# Substitutions at the interface of an antibody Fv and an Aurunvirus virion structural protein

The starting design was an antibody Fv modelled against an Aurunvirus virion structural protein, whose sequence here may represent a single domain. All structures and binding effects came from computation rather than measurement.

Target: MANTFRAFTKSSVGTSVATAYQVELGGASTKTAIVIGIALSNIHSSPINVDVQIDRPAVGTTAAPSDDVYLAKNIPIPSGSTLEIMAGQKLILEYNASATAGDKIVVTSDTASSLDVIVNALEITS

Starting design: VH: QVQLVQSGAEVKKPGSSVKVSCKASGYTFTYYSINWVRQAPGQGLEWMGEIIPRRGKTYYNEKFKAKATITADKSTSTAYMELSSLRSEDTAVYYCARISAENPDGFDYWGQGTTVTVSS VL: DIQMTQSPSSLSASVGDRVTITCRASQDIRRYLNWYQQKPGKAPKLLIYYASSLQSGVPSRFSGSGSGTDFTFTISSLQPEDIATYFCQQSLTNSWTFGGGTKVEIK

Co-folded model of the target and the binder:
């Protein structure tokens, strides 16, 4: 068992959904992630609206990911501002062996080249 | 494999309308914005508009705002563009393309193009 | 809208030649500039993004450089299959605009 604090970054997110973090298989072992921070920075010259969503892998005949859960939906971020959305909360993300895929944090903006994201997580390898 | 497959060529008379389709496959349709780009014969590329299916939002180039109507059907993973009041200068190849999530807003996959010819 | 001025409008070169195309933006777009190749009768294909980053599967003879308002696209050794029109495109704003294109031909 290994416990590692790591930061994951995604830059210049635009109008298509980008993966800011995904739990991966740790070699032959699975991982659990405890997300302790998600910082969203508007790097554009105008206000932007941002979505942050948890995308869980489908298993079997499960419906499309359009039913995934939003951590933030259409939240405004002023130009030059950063928003921290975890506010002391912890989010647990897991690798799903049945789906052979891990949970994702996905992000998008209404504006081209407008959003930088930092995800801070504790990763636990079993 | 990511694919964008467009409807076939159209020959139209002035004053009529046309609706071009763009069916997406090989990826999660609601995760990517779809854009329409036109290319008049022997000319360069002009961006016409964008639809963001996840948000239900559509943005238009002001030049085409009165000409084009862009929509999407999430259940069939298909984007549409309807051109109204067709004139001869609307003769062009019309492409759909998606915005990449992997690089800053590059159009990473394109449809094969739909030729619309407007002649009397 | 951000205007993109591309030069030259056409050029002819021999196989093995170094080819250089320039693109100028009407305002500072930092490094938000992409390059596309369009072969006759085909849709454009993304080659370079973020001024200098090579799209996956694109040969290393293609390169890009620049920032701010002035950008350069280079083919280090022109091949017969590189006959195409090349376009730049700004990706700073949702009003995506393209350069006028550069037609590259073999002598």
């Amino acid at each position: 068992m290994a416990n590692t604090f790591r930061a994951f970054t995604k830059s210049s997110v635009g109008t298509s959904v980008a993966t800011a973090y995904q739990v991966e298989l740790g070699g032959a072992s699975t991982k659990t992630a405890i997300v302790i921070g998600i910082a969203l920075s508007n790097i554009h010259s105008s206000p932007i609206n941002v979505d942050v969503q948890i995308d869980r892998p489908a298993v079997g005949t499960t419906a499309a990911p359009s039913d995934d859960v939003y951590l933030a939906k259409n939240i405004p971020i002023p130009s030059g501002s950063t928003l921290e959305i975890m506010a002391g909360q912890k989010l647990i993300l897991e690798y799903n062996a049945s789906a052979t895929a891990g949970d994702k944090i996905v992000v998008t903006s209404d504006t081209a080249s407008s959003l930088d994201v930092i995800v801070n997580a504790l990763e636990i390898t079993s | 494999q990511v694919q964008l497959v467009q409807s076939g060529a159209e020959v139209k008379k002035p004053g009529s309308s046309v609706k071009v389709s763009c069916k997406a496959s090989g990826y999660t349709f609601t995760y990517y914005s779809i854009n329409w780009v036109r290319q008049a014969p022997g000319q360069g590329l002009e961006w016409m508009g964008e639809i963001i299916p996840r948000r239900g939002k559509t943005y238009y180039n002001e030049k085409f705002k009165a000409k084009a109507t862009i929509t999407a059907d999430k259940s069939t993973s298909t984007a549409y563009m309807e051109l109204s009041s067709l004139r001869s200068e609307d003769t062009a190849v019309y492409y759909c393309a998606r915005i990449s999530a992997e690089n800053p807003d590059g159009f990473d996959y394109w449809g094969q193009g739909t030729t619309v010819t407007v002649s009397s | 809208d951000i205007q993109m001025t591309q030069s030259p409008s056409s050029l002819s070169a021999s196989v093995g030649d170094r080819v250089t195309i320039t693109c100028r933006a009407s305002q500072d777009i930092r490094r938000y500039l992409n390059w596309y190749q369009q072969k006759p009768g085909k849709a454009p294909k993304l080659l370079i993004y973020y001024a200098s980053s090579l799209q996956s599967g694109v040969p290393s003879r293609f390169s890009g450089s620049g920032s701010g308002t002035d950008f350069t696209f280079t083919i280090s050794s022109l091949q017969p299959e590189d006959i195409a029109t090349y376009f730049c495109q700004q990706s700073l704003t949702n009003s995506w605009t393209f350069g006028g294109g550069t037609k590259v031909e073999i002598k």

Binder residues are marked HC (heavy chain) or LC (light chain), and unmarked residues belong to the target. Numbering runs sequentially along each chain, not by an antibody scheme.

The heavy-chain loops gathered around the target's Thr15 to Ala18 segment. HC Tyr31 paired its backbone with that of Val17 and hydrogen-bonded to Asp55, while HC Arg55 formed a salt bridge with Asp51 on a nearby strand. The light chain lay mainly against Ser12 and the loop from Asp110 to Ser113.

## Heavy-chain contacts around Ser16 and Asp51

HC I99L + HC A101G likely disfavored complex formation, by a wide margin. HC Ile99 had rested against Ser16 and made a backbone hydrogen bond to it, and HC Ala101 had touched Ala18. The variant could not be placed reliably on the target, so no new contacts were available to explain the loss.

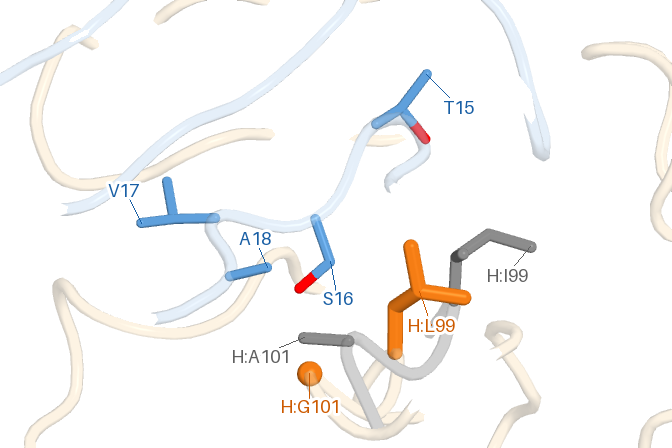
HC I99L + HC A101G near Thr15, Ser16, Val17 and Ala18, with old side chains in gray, new ones in orange and target residues in blue. These views use one predicted model apiece and draw its polar contacts as dashes; the text goes by what most predictions agree on, which may be fewer bonds.

Against the current lead, still the starting design, HC I99K + LC Y32F likely lost heavily on binding. Again, no dependable binding mode emerged. A charged lysine may have fitted poorly where isoleucine met Ser16, but the design also removed the hydroxyl of LC Tyr32, a residue that had hydrogen-bonded to Ser12.

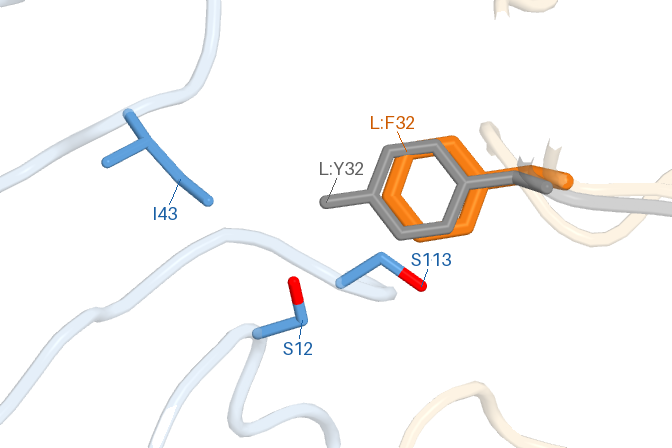
LC Y32F with target Ser12, Ile43 and Ser113.

If HC R55F + HC I99L + HC S100A were made, binding would probably be improved, and this design became the current lead. HC Arg55 had made polar contacts with Asn49, Asp51 and Asn74. The phenylalanine instead lay across those residues as well as Val50, Thr108, Ser109 and Asp110, and HC Arg54 settled against Asp51 and Thr108. HC Leu99 kept the backbone bond to Ser16, HC Ala100 remained peripheral, and HC Asp105 lost its contacts with Ala112 and Ser113. A flat ring can cover the backbone and carbon atoms of even a polar surface, which plausibly contributed, although no substitution was tested alone.

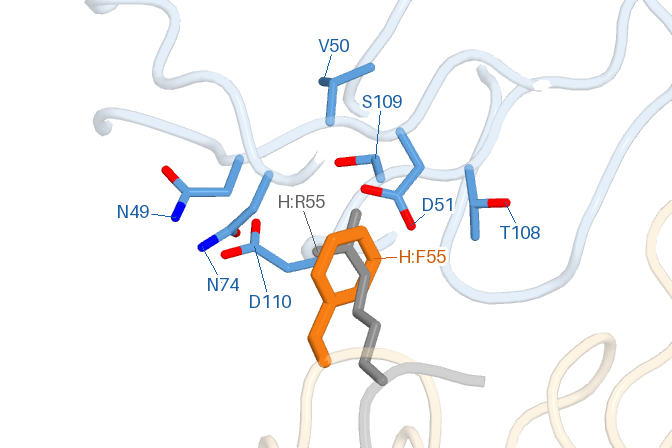
HC R55F with target Asn49, Val50, Asp51, Asn74 and Thr108 to Asp110.

## The Ser16 to Thr19 segment

Once HC Y31A + LC L92F was in the sequence, predicted affinity was much lower. HC Ala31 preserved the contacts with Val17 but could not replace the tyrosine's hydrogen bond to Asp55. LC Phe92 only grazed Ser113, to which the leucine had made a backbone hydrogen bond. Either loss could have mattered.

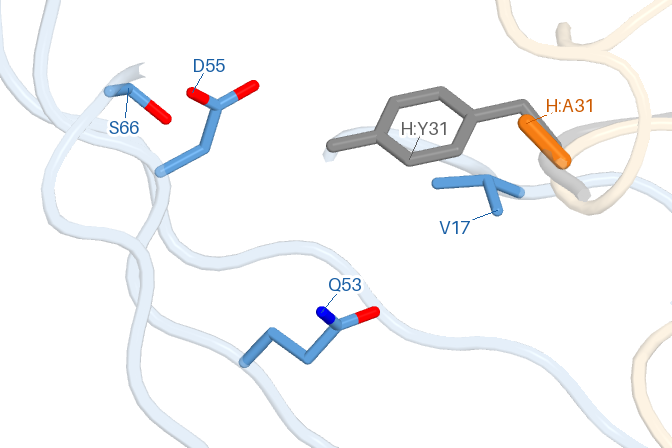
HC Y31A with target Val17, Gln53, Asp55 and Ser66.

Against the current lead, the HC Y32I + HC A101V variant lost substantially on predicted affinity. HC Tyr32 had leaned on Ser16, and HC Ala101 on Ser16 and Val17, whereas both replacements made only marginal contact. Side chains that branch close to the backbone may have been awkward to seat along this segment.

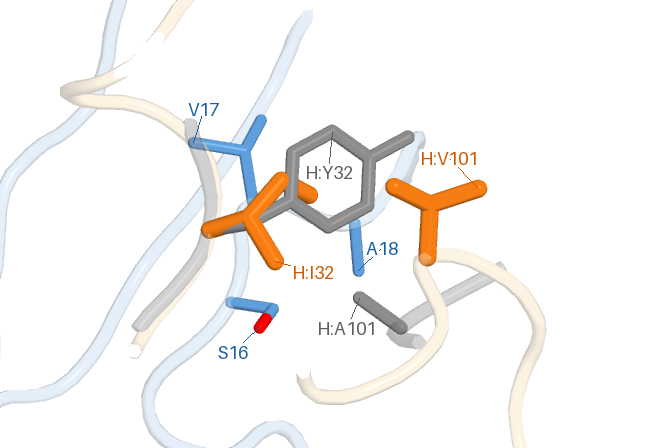
HC Y32I + HC A101V with target Ser16, Val17 and Ala18.

With HC T58I + HC E102D, predicted binding went up, and both substitutions were carried forward. HC Glu102 had hydrogen-bonded to Thr19. The shorter aspartate also did so, and added a bond to the Thr19 backbone, packing against Ala18 and Thr19, and a salt bridge with Lys10. The same charge thus appeared better positioned on a shorter side chain. HC Arg54 lost a hydrogen bond to Tyr70. HC position 58 had no persistent contact in either form, though an indirect effect remained possible.

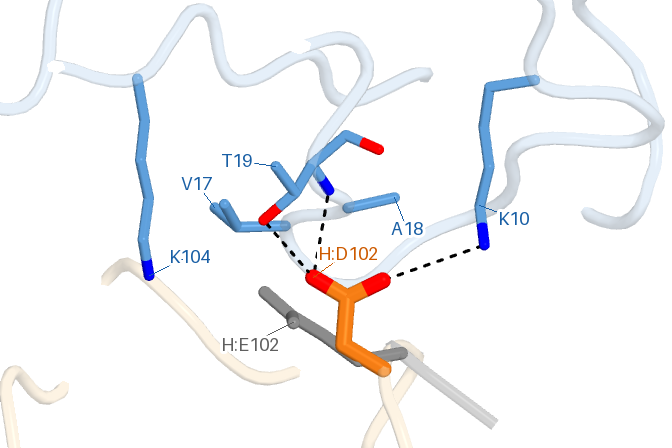
HC E102D with target Lys10, Val17, Ala18, Thr19 and Lys104.

## The Ser12 and Asp110 loops and their surroundings

HC S33K + HC K57H + LC S91G likely disfavored complex formation strongly. HC Ser33 had made a backbone hydrogen bond to Ser16, HC Lys57 had formed a salt bridge with Asp110, and LC Ser91 had scarcely reached Ser113. Crowding by the new lysine and loss of the charge pair were plausible causes, but the modelled complex was too uncertain to confirm either.

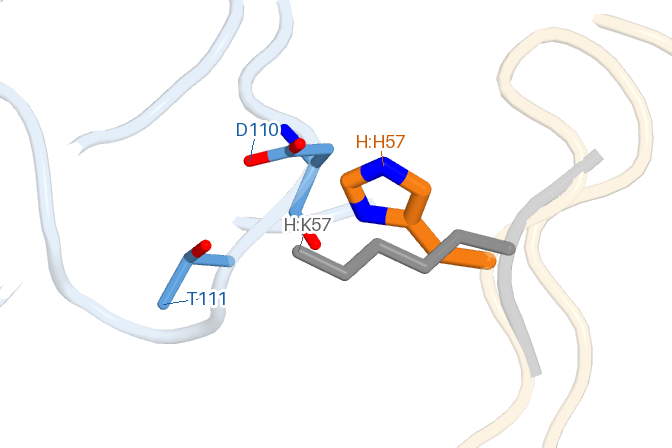
HC K57H near target Asp110 and Thr111, with the variant superimposed on the earlier design's pose.

Against the current lead, LC Y32F + LC W96S likely won on binding, and the design took its place. LC Phe32 exchanged the hydrogen bond to Ser12 for packing, while LC Ser96 gave up the tryptophan's contact with Ala112. These local changes did not explain the gain. However, HC Ser33 and HC Leu99 gained packing against Thr15, the latter also against Ser16, as HC Ala101 and HC Asp102 lost some of theirs. Removing a bulky tryptophan may have let the heavy chain settle differently.

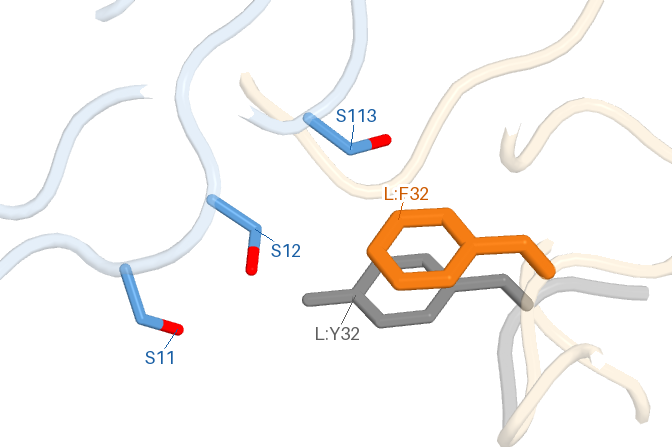
LC Y32F with target Ser11, Ser12 and Ser113.

If HC L99V + LC L92S + LC N94Y were made, binding would probably be compromised. The shorter HC Val99 held Ser16 but no longer reached Thr15. LC Ser92 lost the backbone bond to Ser113, and LC Tyr94 lost the asparagine's packing and hydrogen bond at Ala112. New contacts from HC Tyr32 and HC Ser33 apparently did not compensate.

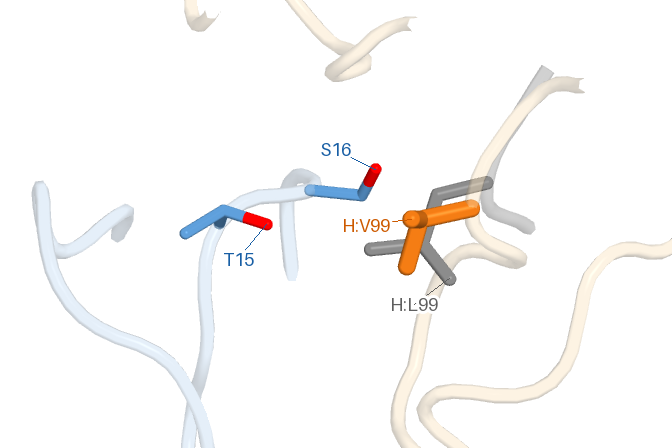
HC L99V with target Thr15 and Ser16.

Once HC Y31L + LC N94K was introduced, computed affinity was far lower. Leucine, like alanine earlier, retained the Val17 contacts but offered no polar group to Asp55. LC Lys94 let go of Ala112, and HC Tyr59 lost a hydrogen bond to Thr111. The recurring losses suggested roles for both HC Tyr31 and LC Asn94, without isolating either.

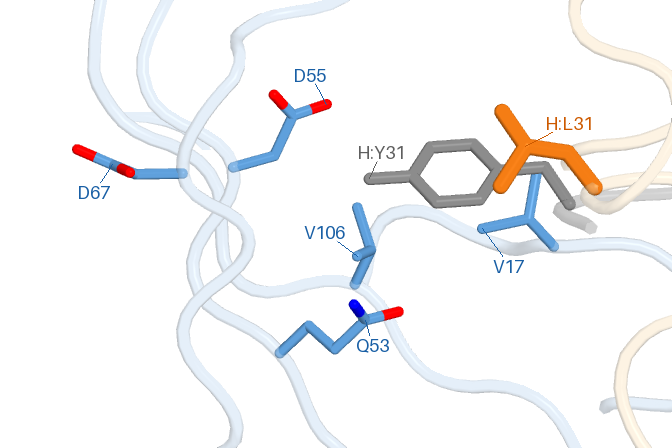
HC Y31L with target Val17, Gln53, Asp55, Asp67 and Val106.

## The Val17 region and the Asp51 surface

Against the current lead, the HC A101G + LC R31N variant roughly tied on predicted affinity and was not retained. Glycine gave up the methyl group that had touched Val17, and LC position 31 had no lasting contact before or after. HC Tyr32 gained packing against Ser16, while HC Asp102 and HC Asn103 each lost a hydrogen bond. Glycine was therefore tolerated here alongside HC Leu99, unlike in the starting design, suggesting that the pair's effect depended on the surrounding sequence.

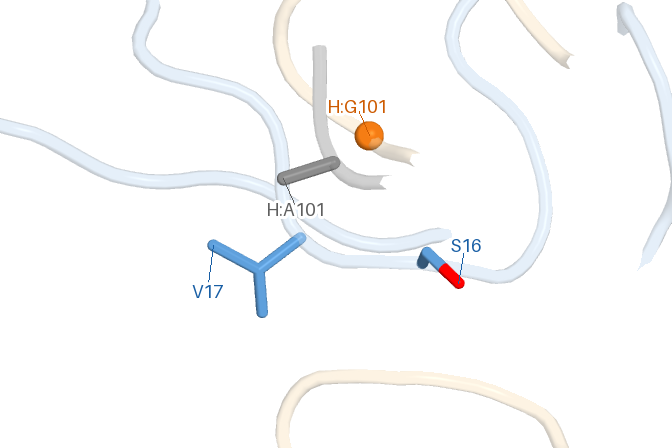
HC A101G with target Ser16 and Val17.

With HC F55K + HC N103D, modelled binding went down sharply. HC Lys55 formed a salt bridge with Asp51 and a hydrogen bond to Asn74, but left Asn49 and Val50 uncovered. HC Arg54 switched its own salt bridge from Asp51 to Asp55, so Asp51 merely changed partners. HC Asp103 lost the asparagine's packing and its hydrogen bonds to the Ser11 and Ser12 backbone, perhaps because a carboxylate lacks the amide's donor group.

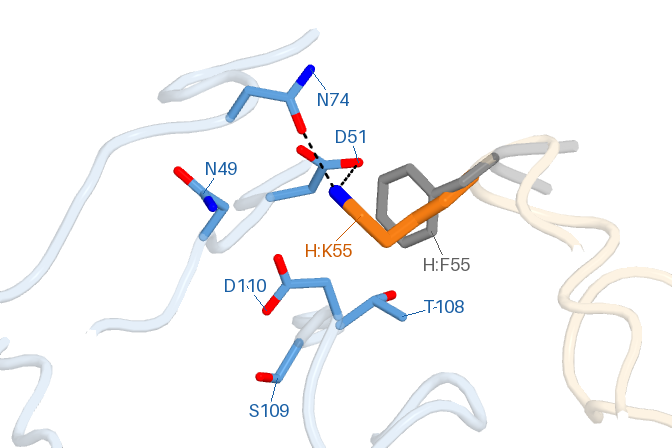
HC F55K near target Asn49, Asp51, Asn74 and Thr108 to Asp110, with the old binder superimposed on the new pose.

HC F55K + LC R30Q likely disfavored complex formation markedly as well. The lysine again paired with Asp51 in place of HC Arg54, and LC Gln30 lost the arginine's hydrogen bond to Ser12. Large losses with different accompanying substitutions implicated HC F55K, suggesting that broad aromatic coverage suited this surface better than charge pairing.

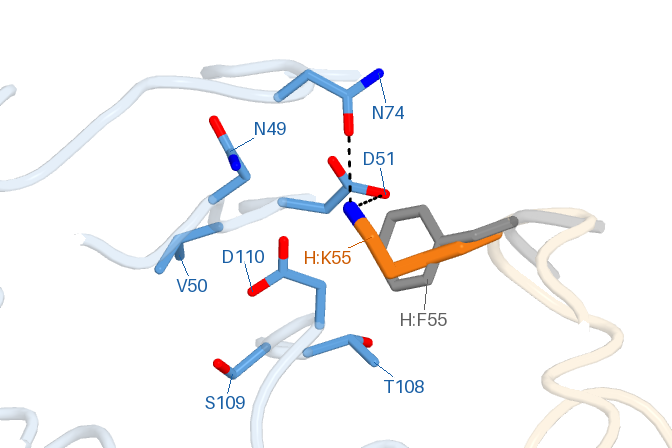
HC F55K near target Asn49 to Asp51, Asn74 and Thr108 to Asp110, with the old binder overlaid on the new pose.

Against the current lead, HC A101G + LC Q55E likely tied on binding and was not adopted. Glycine again loosened the contact with Val17, and neither residue at LC position 55 steadily engaged the target. Added packing at Ser16 and Ala18 may have offset losses at Thr15 and Val17.

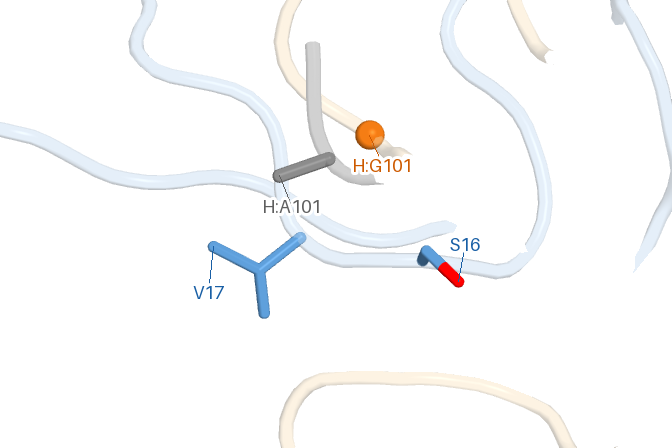
HC A101G beside target Ser16 and Val17.

If HC Y32W + LC L92F were made, binding would probably be weakened. HC Trp32 pressed against Ser16 and Val17, where tyrosine had made little contact, and LC Phe92 kept the backbone bond to Ser113 while adding packing. HC Tyr59 lost its hydrogen bond to Thr111, but the contacts did not clearly account for the decline.

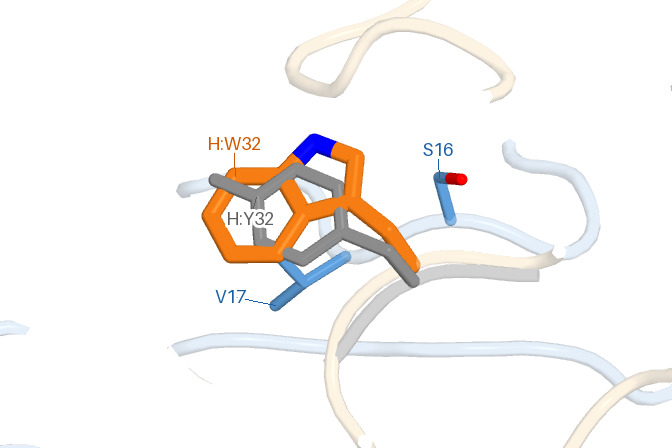
HC Y32W with target Ser16 and Val17.

## The interface as a whole

The best design carried HC R55F + HC T58I + HC I99L + HC S100A + HC E102D + LC Y32F + LC W96S. Its interface was modelled with confidence, and its predicted binding was far better than that of the starting design.

Final design: VH: QVQLVQSGAEVKKPGSSVKVSCKASGYTFTYYSINWVRQAPGQGLEWMGEIIPRFGKIYYNEKFKAKATITADKSTSTAYMELSSLRSEDTAVYYCARLAADNPDGFDYWGQGTTVTVSS VL: DIQMTQSPSSLSASVGDRVTITCRASQDIRRFLNWYQQKPGKAPKLLIYYASSLQSGVPSRFSGSGSGTDFTFTISSLQPEDIATYFCQQSLTNSSTFGGGTKVEIK

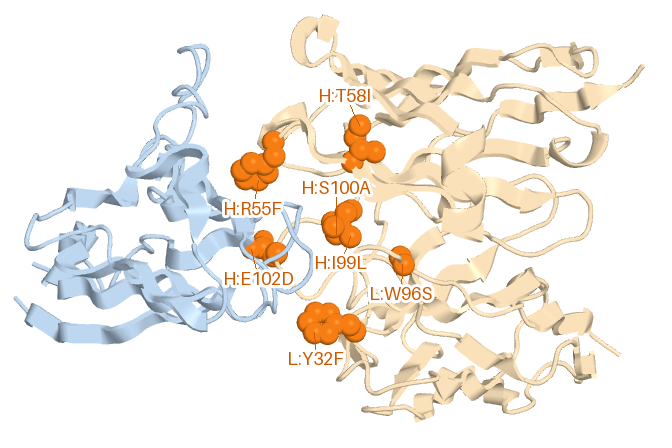
The whole final complex, with the target in pale blue, the binder in pale orange and side chains that differ from the start as orange spheres.

The predictions favored an aromatic ring at HC position 55 across the Asp51 and Thr108 surface, flanked by HC Arg54 and HC Lys57 pairing with Asp51 and Asp110. From Lys10 to Thr19, they favored leucine at HC position 99, a short acidic side chain at HC position 102 and a neutral amide at HC position 103. They also favored keeping HC Tyr31 for Asp55 and LC Asn94 for the Ala112 backbone, with LC Phe32 accompanied by the small LC Ser96. HC position 101 accepted alanine or glycine in the final background.

Because substitutions always came in groups, these individual preferences remained inferences. On that basis, the changes to avoid were a positive charge at HC position 55, lysine at HC positions 33 or 99, replacement of HC Tyr31, HC Tyr32 or LC Asn94, and added bulk at HC position 101 or LC position 92.